# Mutating a nanobody against a ribonuclease

The target is a ribonuclease from the Terrabacteria group.

Target sequence: MPNRTHLQPAYRGRPGEGANSTLPDASVASSAQSSTTDLRAPSGMPVVLAQDLPPEAQETIDLIHQGGPFPFSKDGSTFQNREGLLPAESMGYYAEYTVITPGSSDRGARRIVAGAKGELYYTADHYASFSWVEE

Starting nanobody, numbered sequentially along the chain: EVQLVESGGGLVQAGGSLRLSCAASGFTDDYKVEYWYRQAPGKQRVVVASISPSGNTWYSNSVKGRFTISRDNAKNTVYLQMNSLKPEDTAVYYCAREDDDPPSDLLHWGQGTQVTVSS

This is the structural model for those sequences.
Amino acid sequence: MPNRTHLQPAYRGRPGEGANSTLPDASVASSAQSSTTDLRAPSGMPVVLAQDLPPEAQETIDLIHQGGPFPFSKDGSTFQNREGLLPAESMGYYAEYTVITPGSSDRGARRIVAGAKGELYYTADHYASFSWVEE
Amino acid sequence: EVQLVESGGGLVQAGGSLRLSCAASGFTDDYKVEYWYRQAPGKQRVVVASISPSGNTWYSNSVKGRFTISRDNAKNTVYLQMNSLKPEDTAVYYCAREDDDPPSDLLHWGQGTQVTVSS
């Protein structure tokens, strides 16, 4: 076990640009700017920049990076991906987080779903469709 | 059957304090996360604080450091201690509680209590 192998370190802006994973000619790099080079938007999924998301979604992303605290009980709970709209992964890989919708009389329909390797997905329609969030 | 009743609102000078109470009745066997929301004149209603059954709290940036949510389980009552009040805290304050049905994102709401902060 030479690695720490915890996925947490991938999120902390670590100087983990592994040696030489980027080539000058291979500029069709994934749109992800995370500290892991494996993250790529699923084929056919719309891409949105985190800075272009509503302010409340940006706040949720900040809380995810901080590890909370979160406003709602379901924040951080497992998202099961029953409809298969996200890549297939093991149980517990995805966690859901509320994006506060001002004026909503309930928890609202907006969410961030986070994958264990640091993926971020945004939905505005209560998991009926997703966009890949590029930080 | 579940009912939430807020009290403790009123008129207060800027810099002052108020404590809101939310008495709950008709509980099932489980405790759920409880919230305070507010709706300022002409604005949308937004959550400002929450408290989990284990006592973990969250606050919006607009109230963090000035407001404290707490719960007294023996009285089935949730409080919002509001300190260092500002005119922009003027709003109707609502308590809310998660619905007992886990698949639903619905909240149960109180009727609201008016807080007015004068300068």

All structures and outcomes here are computed by a structural model and, though plausible, have not been verified by measurement.

## S50Y

The nanobody's S50, in CDR2, rests against target P71 and hydrogen-bonds to its backbone. With tyrosine here, predicted binding is reduced, and the starting design remains the incumbent, the best design so far. The mutant cannot be placed reliably on the target. A bulky ring probably does not fit where serine's small hydroxyl reaches the backbone.

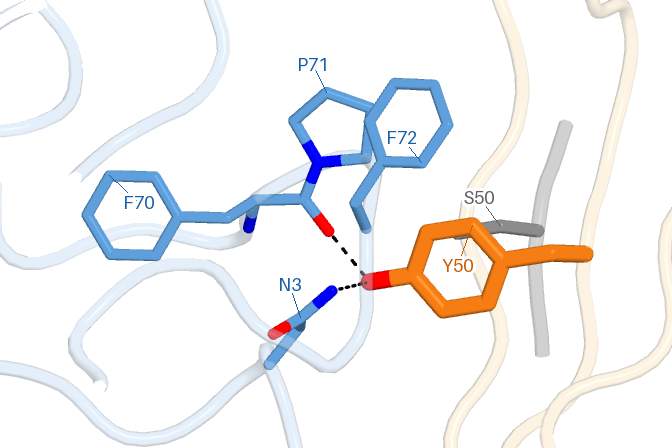
S50Y near target F70, P71 and F72, with the old side chain gray, the new one orange and target residues blue. The close-ups each come from a single predicted structure, whose polar contacts are dashed; the text goes by what most predictions agree on, which may be fewer bonds.

## V33W and L106A

V33 in CDR1 lies against target S73, while L106 in CDR3 only grazes target D106. Predicted affinity increases greatly, and this mutant becomes the incumbent. W33 reaches target F72 as well as S73, and A106 makes no lasting contact. The broad indole plausibly covers surface that valine could not, although neither mutation is tested alone.

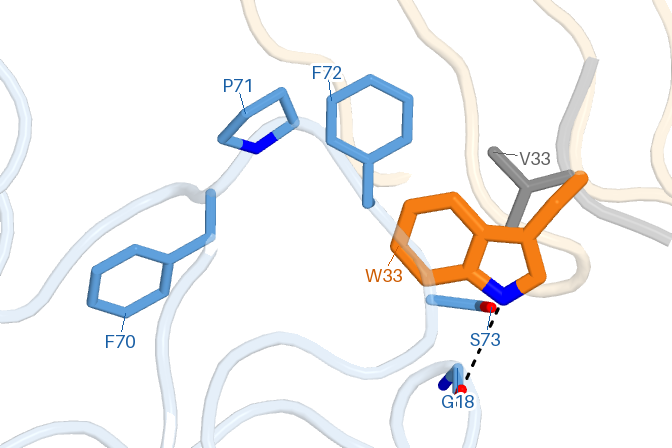
V33W beside target P71, F72 and S73.

## S50D and N56W

Both CDR2 residues make hydrogen bonds, S50 to the backbone of target P71 and N56 to target E17. The mutant is a far poorer predicted binder than the incumbent and has no dependable bound arrangement. Charged aspartate cannot donate a hydrogen bond as serine can, and tryptophan may be too large at position 56. Either could be responsible.

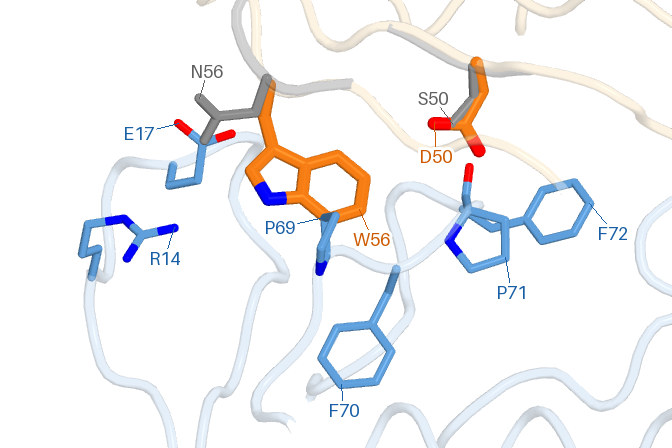
S50D and N56W, overlaid on the earlier pose, with target E17, F70 and P71.

## Y35I and S54Y

Y35 in CDR1 sits against target F72, and S54 in CDR2 hydrogen-bonds to target E17. The result is a large predicted loss. No convincing complex emerges, so the cause can only be inferred: the pair removes an aromatic partner for target F72 and may also disrupt the polar contact.

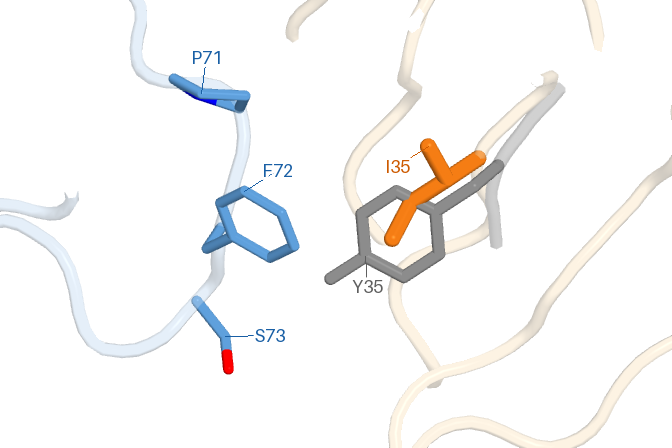
Y35I with target P71, F72 and S73.

## N56D and W58R

In CDR2, N56 hydrogen-bonds to target E17, and W58 spans target F70, P71 and I100. Predicted affinity decreases sharply, and the binding geometry becomes uncertain. Arginine is probably a poor substitute for an indole on this nonpolar patch, while aspartate may be repelled by target E17.

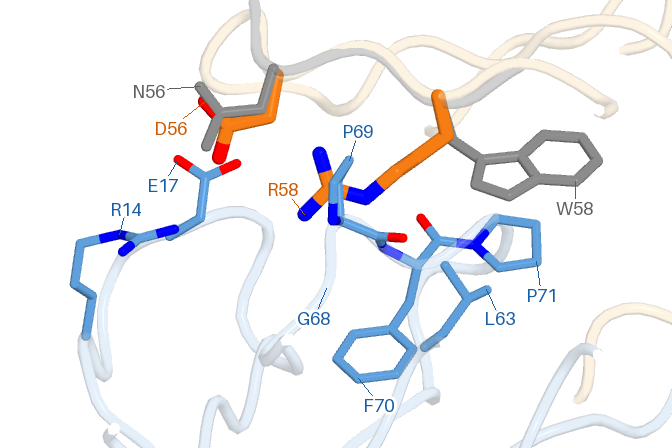
N56D and W58R, overlaid on the earlier pose, with target E17, F70 and P71.

## Y31N

Y31 in CDR1 has no persistent contact with the target. Predicted binding is improved with asparagine, and Y31N is carried forward with V33W and L106A. N31 merely brushes target M1, but framework V46 now meets target P102. The benefit may be indirect, arising from a small adjustment in how the nanobody sits.

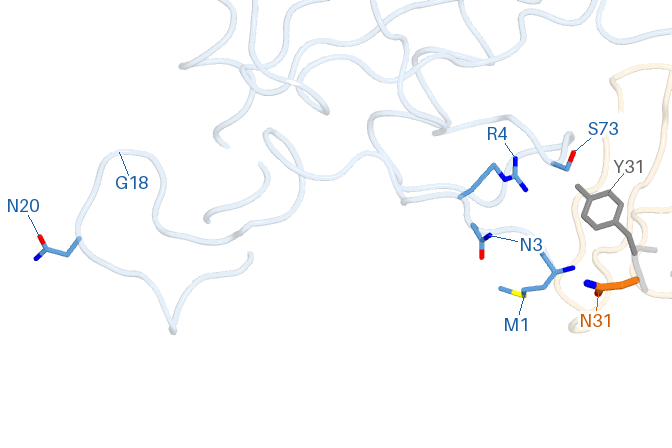
Y31N with target M1, N3 and R4.

## W58Y and L107S

W58 covers target F70, P71 and I100, while L107 in CDR3 lightly touches target S105 and D106. This mutant is expected to be a much weaker binder than the new incumbent. Its contacts cannot be assigned with confidence. Tyrosine is aromatic but may cover too little of the patch, and losing the leucine could also contribute.

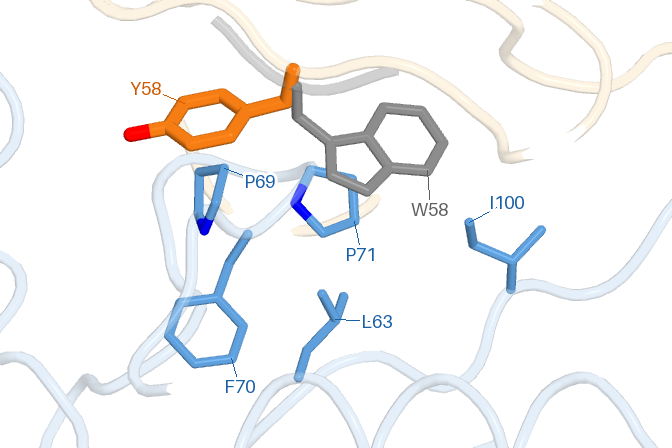
W58Y, overlaid on the earlier pose, with target F70, P71 and I100.

## N31Y and Y35V

N31, which skims target M1, returns to tyrosine, and Y35, which contacts target F72, becomes valine. Predicted binding is greatly reduced, with no trustworthy placement on the target. The reversion undoes a favorable mutation, and valine is probably too short to replace the ring at position 35.

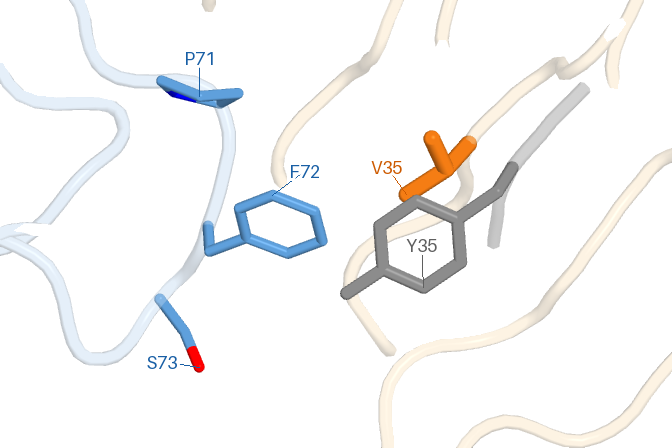
Y35V with target P71, F72 and S73.

## Y35I

Here the only mutation is at Y35, the neighbor of target F72. It brings a large predicted loss. I35 still touches target F72, while binder S50 gains packing against target P71 and binder D105 a hydrogen bond to target H126. Keeping a contact, and even adding others, is therefore not enough. A branched aliphatic side chain probably cannot reproduce the fit of tyrosine's flat ring.

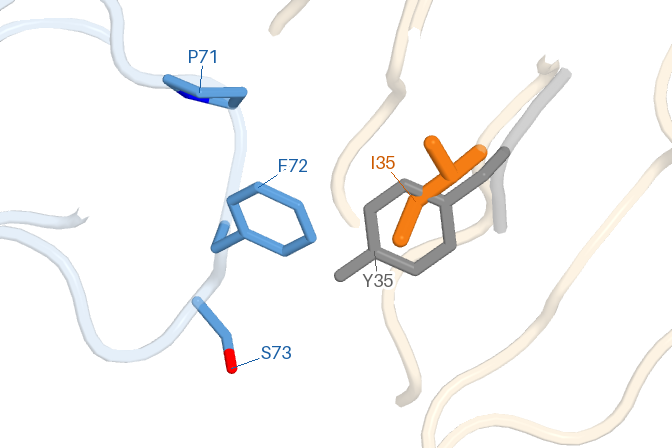
The single mutation Y35I beside target P71, F72 and S73.

## W58F and L107K

W58 lies across target F70, P71 and I100, and L107 makes glancing contact with target S105 and D106. Predicted affinity decreases steeply, and the model settles on no clear complex. Phenylalanine, like tyrosine, may be too small for the patch. Both aromatic replacements come with a mutation at position 107, however, so the blame cannot be apportioned.

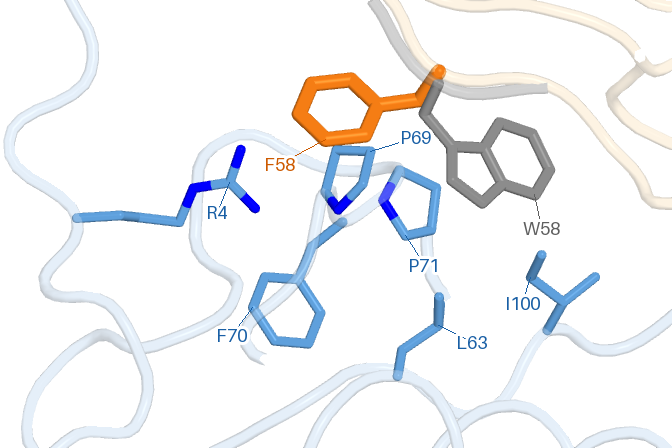
W58F, overlaid on the earlier pose, with target F70, P71 and I100.

## S52V

S52 in CDR2 makes no sustained target contact. The valine mutant is a far poorer predicted binder. V52 makes no such contact either, so the interface does not explain the result. Serine's small size or its hydroxyl may help shape the loop between binder S50 and W58.

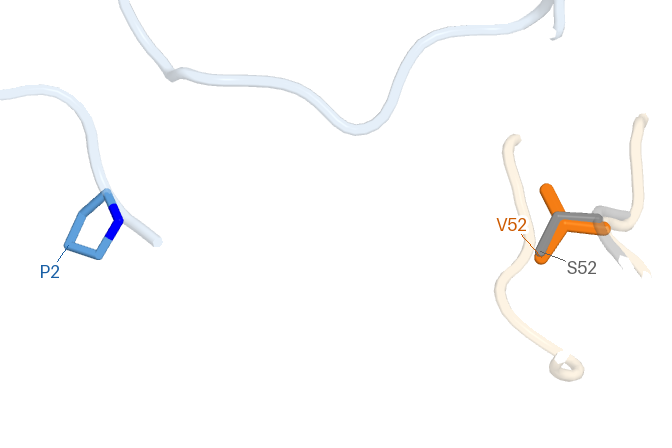
S52V with target P2.

## S52T and D105R

S52 has no regular partner on the target, whereas D105 in CDR3 forms a salt bridge with target K74 and leans on target R107. Predicted binding is strongly reduced. The nanobody shifts, and its V46 leaves target P102. R105 contacts target D106, R107 and H126, forming a salt bridge with D106 but approaching the like charge of target R111.

Reversing the charge probably suits this largely basic region poorly. T52 still lacks a stable contact, but it is beta-branched like valine and may share the blame.

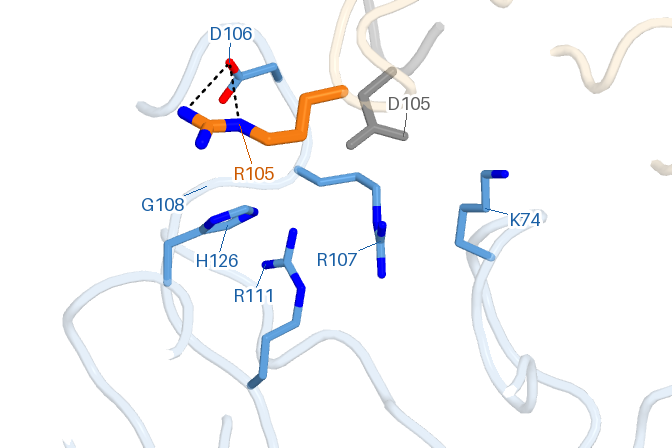
D105R among target K74, D106, R107, R111 and H126.

## S50W

S50 hydrogen-bonds to the backbone of target P71. With tryptophan in its place, the nanobody is expected to be a much weaker binder. It adopts a different pose, in which W50 lies against target A109, D125 and H126 and hydrogen-bonds to the D125 backbone. As with tyrosine, the original site seems to lack room for a ring.

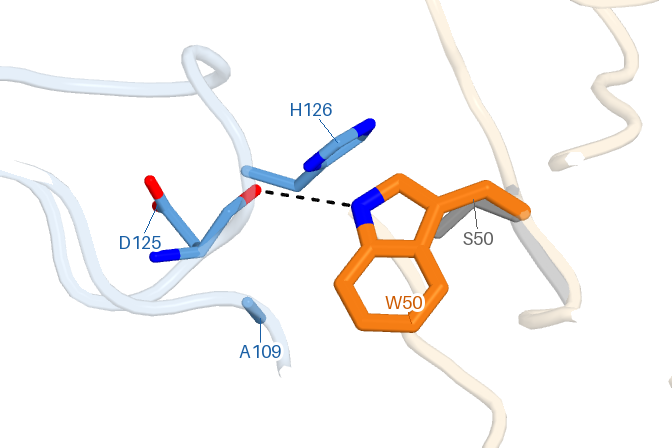
S50W with target A109, D125 and H126, the old binder overlaid on the mutant's pose.

## Y35G and T57I

Y35 presses against target F72, and T57 in CDR2 just reaches target P69. Together the mutations give a large predicted loss. G35 has no lasting contact, and I57 remains marginal. Binder W33 trades packing against target P71 for a hydrogen bond to its backbone, and binder V46 loses target P102. Removing the ring probably leaves a gap, consistent with the other Y35 mutants, though T57I may contribute.

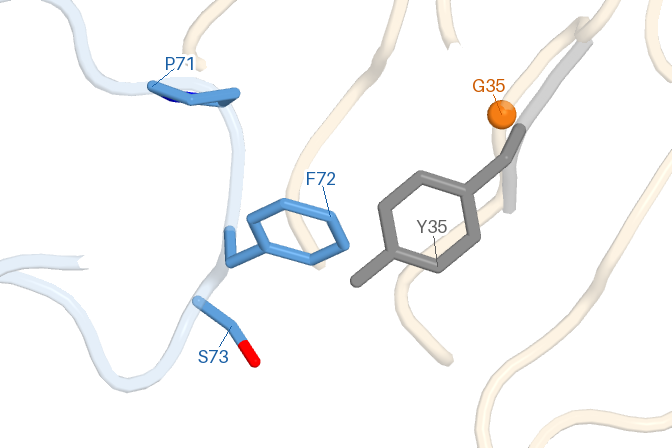
Y35G with target P71, F72 and S73.

## E34M and P103D

Neither E34 in CDR1 nor P103 in CDR3 consistently touches the target. Predicted affinity increases, and both mutations are kept. M34 still has no steady contact, D103 lightly touches target K74, and binder L107 now rests more firmly against target D106. Aspartate may offer some attraction to the lysine, or either mutation may adjust the loops, but their effects are not separated.

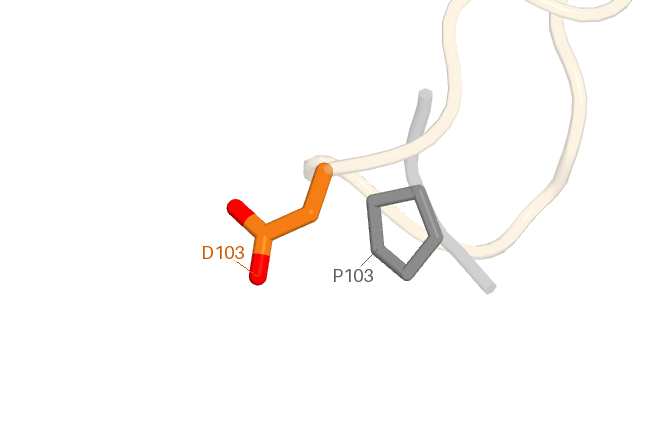
P103D, with no target residue close enough to be drawn.

## The resulting design

The best design carries Y31N, V33W, E34M, P103D and L106A. It is a far better predicted binder than the start, and its interface is modelled with confidence.

Final sequence: EVQLVESGGGLVQAGGSLRLSCAASGFTDDNKWMYWYRQAPGKQRVVVASISPSGNTWYSNSVKGRFTISRDNAKNTVYLQMNSLKPEDTAVYYCAREDDDPDSDALHWGQGTQVTVSS

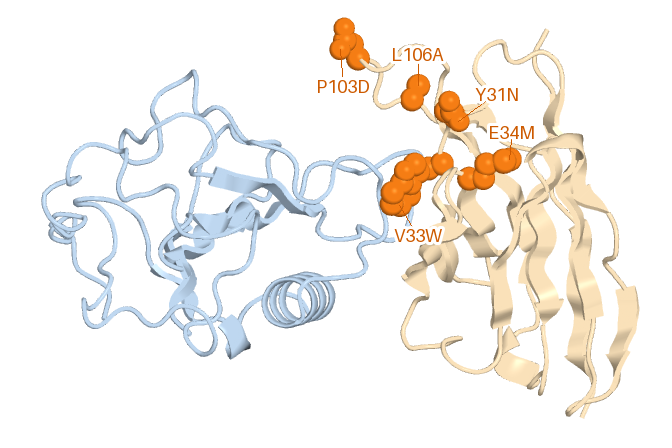
The final complex, with the target pale blue, the binder pale orange and the side chains that differ from the start as orange spheres.

## What this target wants from a binder

The predictions favor aromatic side chains against the target loop from F70 to S73. Binder W33 covers target P71, F72 and S73, binder Y35 meets target F72, and binder W58 spans target F70, P71 and I100. The evidence is most direct for Y35, since positions 33 and 58 change only alongside other positions.

Among the polar contacts, the predictions favor a small hydrogen-bond donor at binder position 50, for the backbone of target P71, and an acidic residue at position 105, for target K74. Binder E98 also hydrogen-bonds to target S73, while framework residues 44 to 47 and W109 engage the target loop from I100 to S105, though none of these is varied. At the binder's periphery, N31 and the pair M34 and D103 are preferred.

The models argue against bulk at binder position 50, a smaller nonaromatic residue at 35 and valine at 52, even though position 52 has no steady target contact. On the evidence of paired mutations, they also disfavor aspartate at 50, replacing W58 and placing a positive charge at 105.